# Shaping a nanobody interface on a MaoC-like protein

The target is a MaoC-like domain-containing protein from Geodermatophilaceae: MPAATVVTGVEETQALAGRTLGTSSWVEVGAERVDRFCAATGTHPPVGPAGPTVPGLLVLSLTTTLMPELLESRGFALSVNYGCDSVRFPAEMPVGGRVRCTATVDAVGVVPGGVQLALTLVFEADGQAEPACVASTVVRRYL

The starting binder is a nanobody: QVQLVESGGGLVQPGRSLRLSCAASGYTISYYVMAWYRQAPGKQRELVASINLKGNTNYADSVKGRFTISRDNGKNTVYLQMNSLKPEDTAVYYCNVEGHDYWGQGTQVTVSS

The predicted pose of the binder on its target:
Amino acid sequence: MPAATVVTGVEETQALAGRTLGTSSWVEVGAERVDRFCAATGTHPPVGPAGPTVPGLLVLSLTTTLMPELLESRGFALSVNYGCDSVRFPAEMPVGGRVRCTATVDAVGVVPGGVQLALTLVFEADGQAEPACVASTVVRRYL
Amino acid sequence: QVQLVESGGGLVQPGRSLRLSCAASGYTISYYVMAWYRQAPGKQRELVASINLKGNTNYADSVKGRFTISRDNGKNTVYLQMNSLKPEDTAVYYCNVEGHDYWGQGTQVTVSS
């Protein structure tokens, strides 16, 4: 497993613009995790031709688990998930399948008190031609 | 199931050009980060060029300005245009999806006078 990219402070973070950070380890998304997500959000898993599938928003939420494997930021006091510019779910993945994330830094800008990163995240589902999720996300790191 | 097949290599003189192709099946390449790697005898495999789903590219310093990665999503194919070839570019060239640890046979490029 490749080590996370490590950056310290504003200048090193700005140097990430345009880079692909790599790909995370696989995470299995089993029925227990899906059931807990659906219970918490008041819903049921979607059903595909071969049975229940993982909700797309659950896949997106794995950003918090998988991004630390790809990028470690130092020299900041606070990190904020500022938003998403777009999210798409090109294909559903089956419950019990595996997913991993590849991240690219699209842009880095200076904001008052810190930096803002625009990221493209591709959530690849094991054995599947199309990903389970593609997201353009925005994070801020404040000094 | 998932296959990435490299072609277009050969023996060429320094200063000439080659175009490598990578035909993919089992992946819709438009969604993924695609890359070319190379491995010379006795050396580690190194990244040569990559292209992300938005079309942004990156290149190793040793090839910047001479090599161009591109893709044709309709043909599900990735290309590496290699201009101004040098003997140091001699290697087996591999195409892959970022993060994959499975490698095909590659295609041999030999630059020799």

Residues are numbered sequentially along each chain, without an antibody numbering scheme. The site on the target is a sheet surface that includes Arg100, Thr104, Asp106, Thr120, Val122 and Glu124, bordered by loops at residues 17–23 and 128–131. The nanobody meets it with three loops, CDR1, CDR2 and CDR3.

All structures and binding effects here are computed estimates that experiments would have to confirm. Each step makes one swap in the parent, the best design so far.

## CDR1 and CDR3 at the bordering loops

The first step changes Thr28 to Tyr in CDR1, and predicted affinity decreases sharply. In the parent, the backbone of Thr28 forms a hydrogen bond with the backbone of target Ala129. The variant has no reliable modelled pose. Tyrosine could in principle make the same bond, so its bulk may be what disturbs the meeting of the two loops. Thr28 stays.

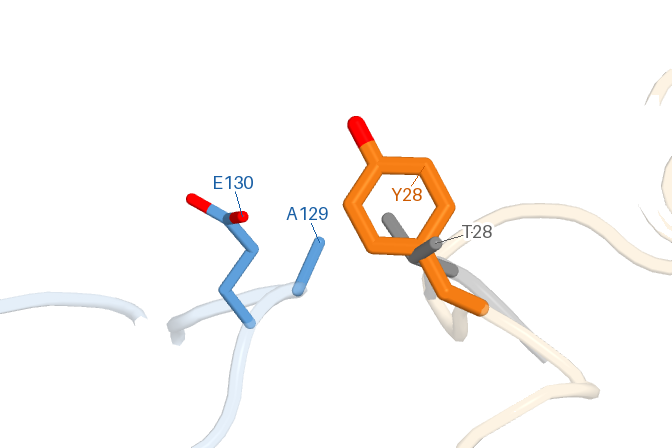
Thr28 to Tyr near target Ala129 and Glu130, with the old side chain in gray, the new one in orange and target residues in blue. These views use one predicted model apiece and draw its polar contacts as dashes; the text counts only contacts that most of the models share.

Swapping Glu98 to Phe in CDR3 is predicted to be beneficial. Glutamate rests against target Thr20 and Thr102 and makes a backbone hydrogen bond to Thr23. Phenylalanine lies on Thr20 and Gly22 instead, and both that bond and one from binder Gly99 to target Arg100 disappear. A flat ring plausibly suits these small, uncharged residues better than a carboxylate, which is costly to remove from water. This variant becomes the parent.

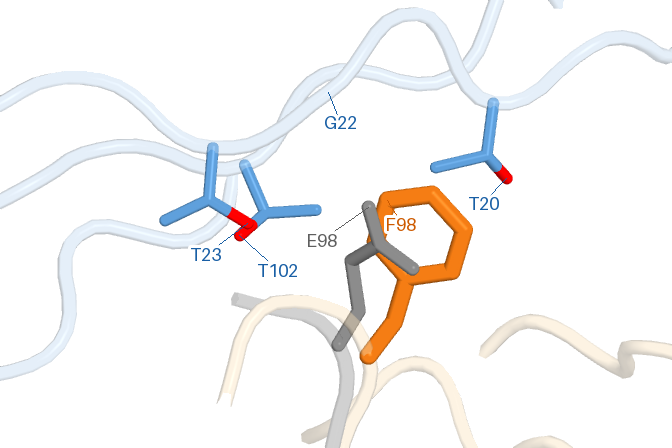
Glu98 to Phe beside target Thr20, Gly22, Thr23 and Thr102.

Back in CDR1, Tyr31 to Thr is predicted to be strongly deleterious. The tyrosine covers target Pro90, Glu130 and Pro131, whereas the threonine variant cannot be placed on the target with confidence. Aromatic rings pack well against proline, and threonine is probably too short to span this surface. Tyr31 is retained.

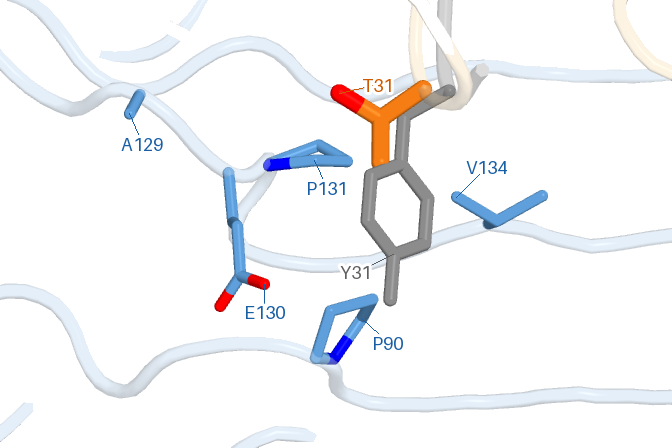
Tyr31 to Thr, with the variant laid onto the parent's pose, near target Pro90, Ala129, Glu130, Pro131 and Val134.

## CDR2 around target Gly18 and Asp106

Changing Asn58 to Ser leaves predicted affinity essentially unchanged. Asparagine forms a hydrogen bond with the backbone of target Gly18, which the shorter serine only grazes. Binder Tyr27 also loses contact with target Ala129. The bond to Gly18 seems to contribute little in this parent, perhaps because water can replace it. With nothing gained, Asn58 stays.

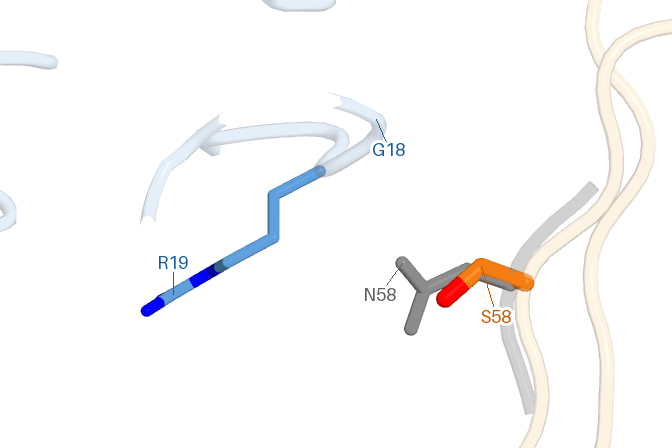
Asn58 to Ser beside target Gly18 and Arg19.

Next door, Thr57 to Gln is predicted to be neutral. Neither side chain makes a lasting contact with the target, so exchanging one polar group for another has little to act on. The parent keeps Thr57.

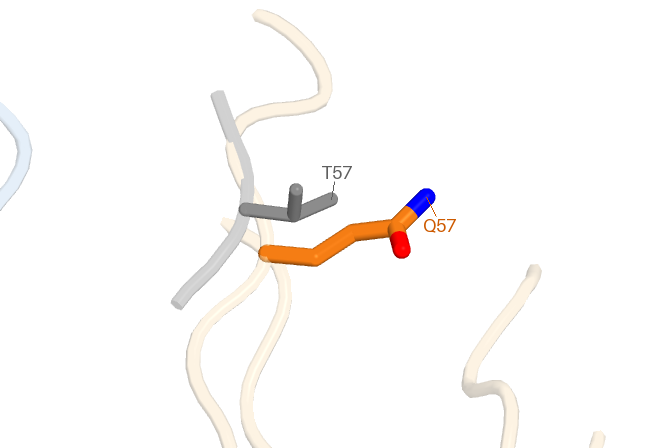
Thr57 to Gln, with no target residue close enough to be drawn.

With Asn56 to Thr, predicted affinity increases greatly. Asparagine only brushes target Asp106, but threonine forms a hydrogen bond with it and packs against Gly18 and Thr104. Binder Asn58 also settles against Gly18. Meanwhile, binder Lys54 gives up its salt bridge to Asp106, Leu53 leaves target Val122, and Tyr27 leaves Ala129.

Threonine carries a hydroxyl and a methyl on the same carbon, which likely lets it bond and pack in one small space. The swap is carried forward alongside Phe98.

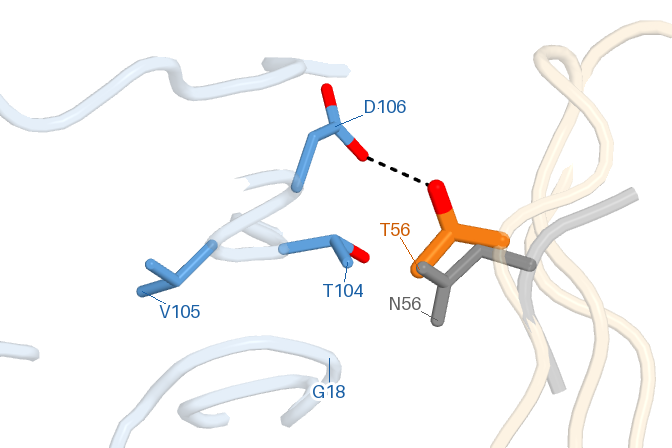
Asn56 to Thr among target Gly18, Thr104, Val105 and Asp106.

The following step, Thr56 to Ser, brings a large decrease in predicted affinity. Serine keeps the hydroxyl but lacks the methyl, and it holds no persistent contact with the target. Binder Asn52 also loses the hydrogen bond it makes to target Asp106 in the parent, while Lys54 regains its salt bridge. A hydroxyl alone is evidently insufficient: the methyl may both supply packing and orient the hydroxyl. The parent stands.

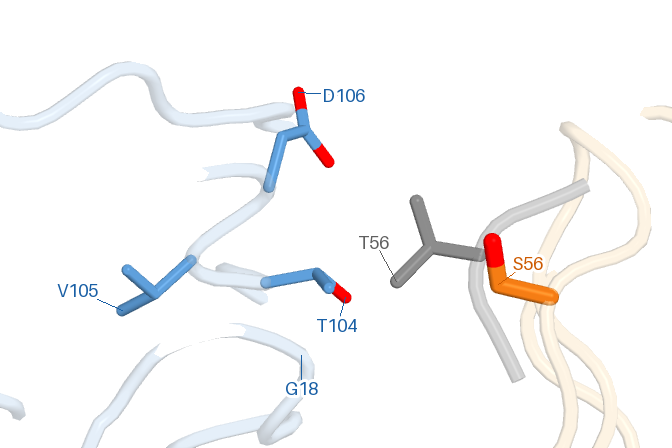
Thr56 to Ser among target Gly18, Thr104, Val105 and Asp106.

Thr56 to Asp is predicted to be highly deleterious. Aspartate keeps none of threonine's contacts. Binder Asn52 again loses target Asp106, and Leu53 shifts from target Thr120 and Val134 to Val122. Repulsion from Asp106 probably contributes, but charge cannot explain why neutral serine and asparagine also trail threonine. All three lack its branched pairing of methyl and hydroxyl, and Thr56 remains.

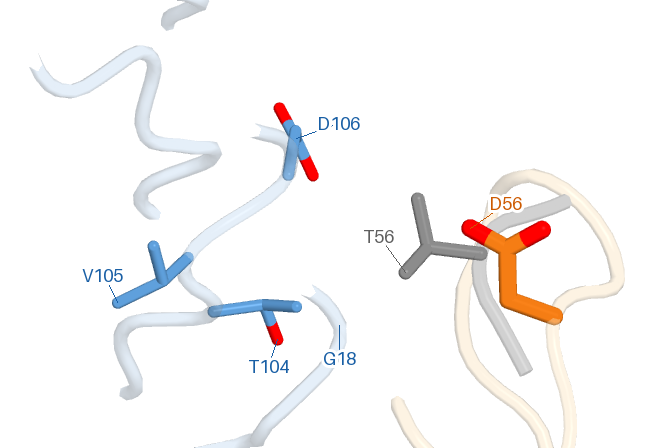
Thr56 to Asp among target Gly18, Thr104, Val105 and Asp106.

Predicted affinity decreases steeply when Asn52 is changed to Ile. Both residues pack against target Thr104, but isoleucine cannot reproduce the hydrogen bond to Asp106. Binder Val33 and Leu53 lose their existing packing as well, and the Lys54 salt bridge returns. Placing a hydrocarbon beside the carboxylate, in place of a donor, likely unsettles the surrounding interface. Asn52 is kept.

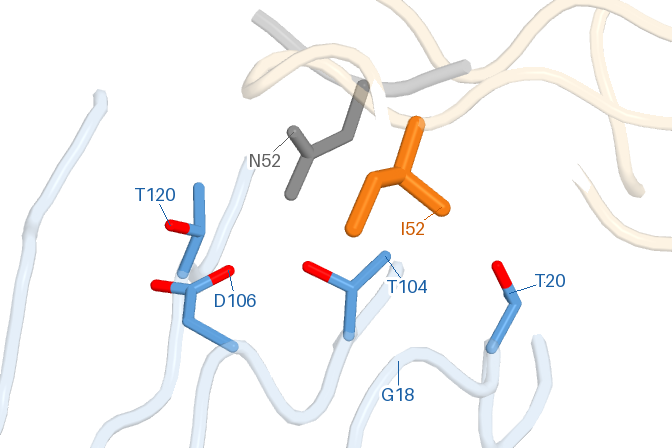
Asn52 to Ile near target Gly18, Thr20, Thr104, Asp106 and Thr120.

## The ring side chains at target Glu124

In CDR3, the binder swap His100 to Tyr is predicted to be severely deleterious. Histidine forms hydrogen bonds with both Arg100 and Glu124 of the target. Tyrosine preserves the bond and the packing at Glu124 but loses Arg100. The two nitrogens of histidine can act as donor and acceptor, which may let this compact ring link opposite charges in a way the longer tyrosine cannot. His100 stays.

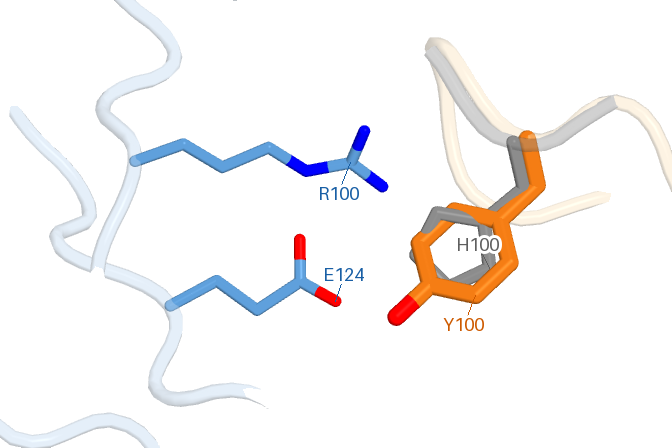
Binder His100 to Tyr beside target Arg100 and Glu124.

For Tyr32 to Trp in CDR1, predicted affinity decreases. Tryptophan retains tyrosine's packing on target Val122, Glu124, Ala129 and Pro131 and its hydrogen bond to the Ala129 backbone, and it even reaches Glu130. The cost appears nearby, where binder Tyr27 loses its bond and packing at Glu124, and Thr28 loses its backbone bond to Ala129. The larger ring seems to displace the rest of its own loop, so the parent keeps Tyr32.

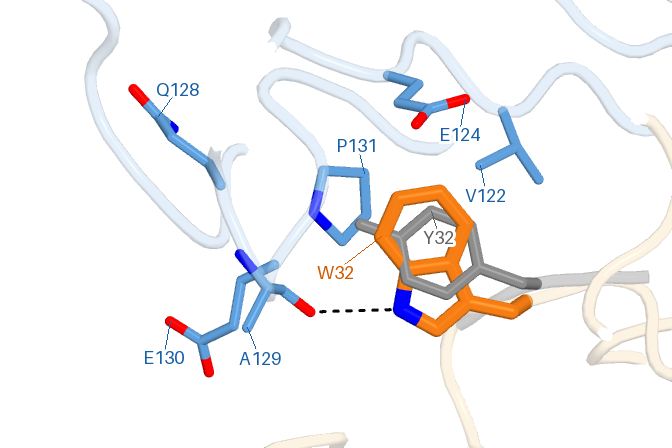
Tyr32 to Trp near target Val122, Glu124 and residues Gln128 to Pro131.

## CDR2 over target Thr120 and Val134

Leu53 to Met causes a large decrease in predicted affinity. Leucine rests on target Thr120 and Val134, while methionine holds only Thr120. Binder Asn52 and Thr56 both lose their bonds to target Asp106, which pairs with Lys54 instead. The longer side chain may push CDR2 out of position. The swap is not kept.

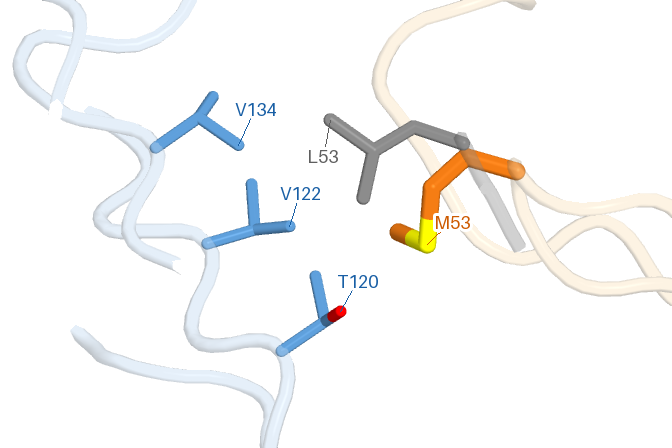
Leu53 to Met over target Thr120, Val122 and Val134.

A large deleterious effect is predicted for Leu53 to Lys. Lysine keeps contact with target Val134 but loses Thr120, and the salt bridge from binder Lys54 reappears. These modest changes do not fully explain the result. Lysine shares methionine's length and flexibility and also brings a charge to a largely nonpolar patch. The parent is unchanged.

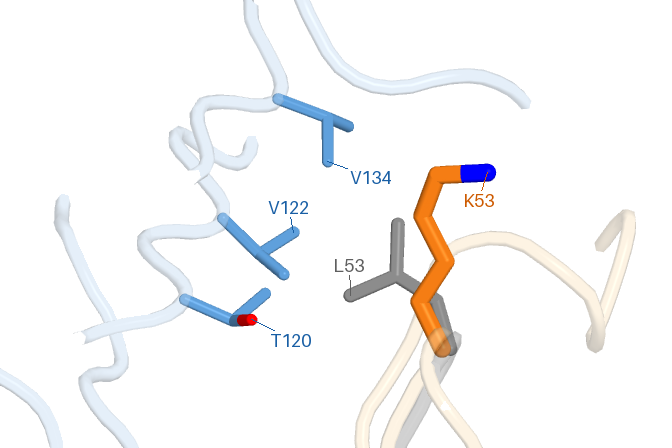
Leu53 to Lys over target Thr120, Val122 and Val134.

Leu53 to Ala is predicted to be neutral. Alanine loses target Thr120 and scarcely reaches Val134, although binder Tyr31 now packs against that valine and may compensate. Leucine's own contacts therefore seem dispensable, and the trouble with methionine and lysine more likely lies in accommodating a long chain. Leu53 stays, since alanine offers no clear gain.

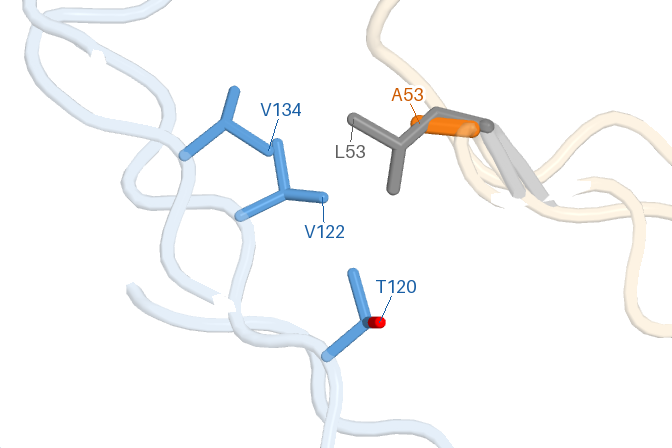
Leu53 to Ala over target Thr120, Val122 and Val134.

## CDR3 beside target Thr23

When Gly99 is changed to Val, predicted affinity decreases sharply. Glycine makes only glancing contact with target Thr23 and Arg100. Valine packs against Thr23, but the adjacent binder His100 loses its hydrogen bond and packing at target Glu124. Glycine probably provides the room or backbone freedom needed to position the histidine, and it is retained.

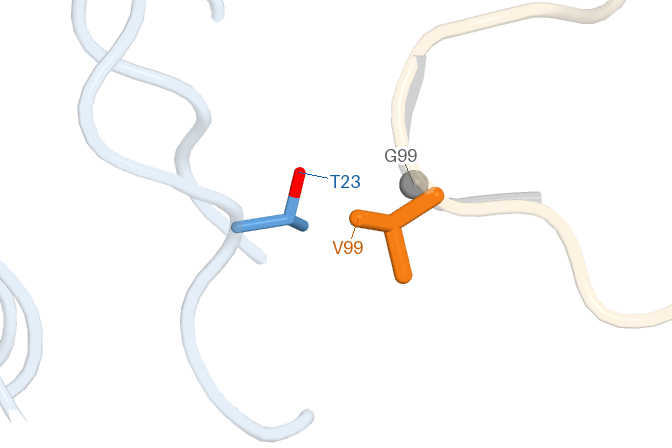
Gly99 to Val beside target Thr23.

## The whole interface

The best design carries two swaps, Glu98 to Phe and Asn56 to Thr. Its modelled interface is confident, and its predicted affinity is far higher than that of the starting nanobody.

Its sequence is: QVQLVESGGGLVQPGRSLRLSCAASGYTISYYVMAWYRQAPGKQRELVASINLKGTTNYADSVKGRFTISRDNGKNTVYLQMNSLKPEDTAVYYCNVFGHDYWGQGTQVTVSS

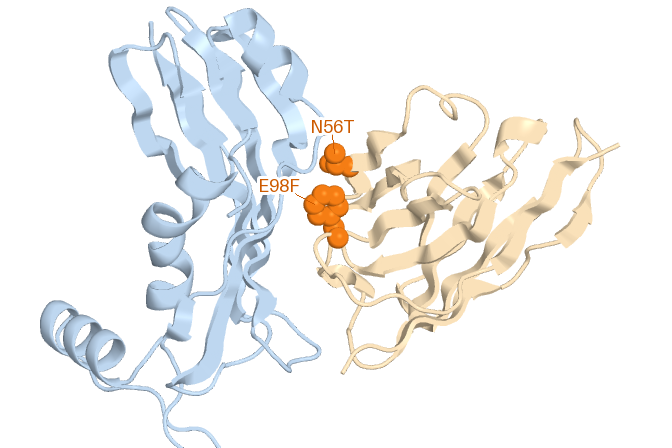
The final complex, with the target in pale blue, the binder in pale orange and the side chains that differ from the start as orange spheres.

At target Asp106 and Thr104, the predictions favor compact, neutral hydrogen-bond donors that also pack: binder Asn52 and Thr56. A salt bridge from binder Lys54 appears to be no substitute for this pair. Over target Thr20 and Gly22, they favor phenylalanine rather than glutamate at binder position 98, followed by Gly99 and a His100 that links target Arg100 and Glu124. Along the target's 128–131 loop, they favor a small Thr28 and tyrosines at binder positions 31 and 32.

Binder positions 57 and 58 tolerate the polar swaps tried, and position 53 accepts leucine or alanine. The predictions argue against long, flexible side chains at 53, a hydrocarbon at 52, serine or aspartate at 56, a short side chain at 31, and added bulk at 28, 32, 99 or 100. On this surface, a new contact is worth little if it costs neighboring residues theirs.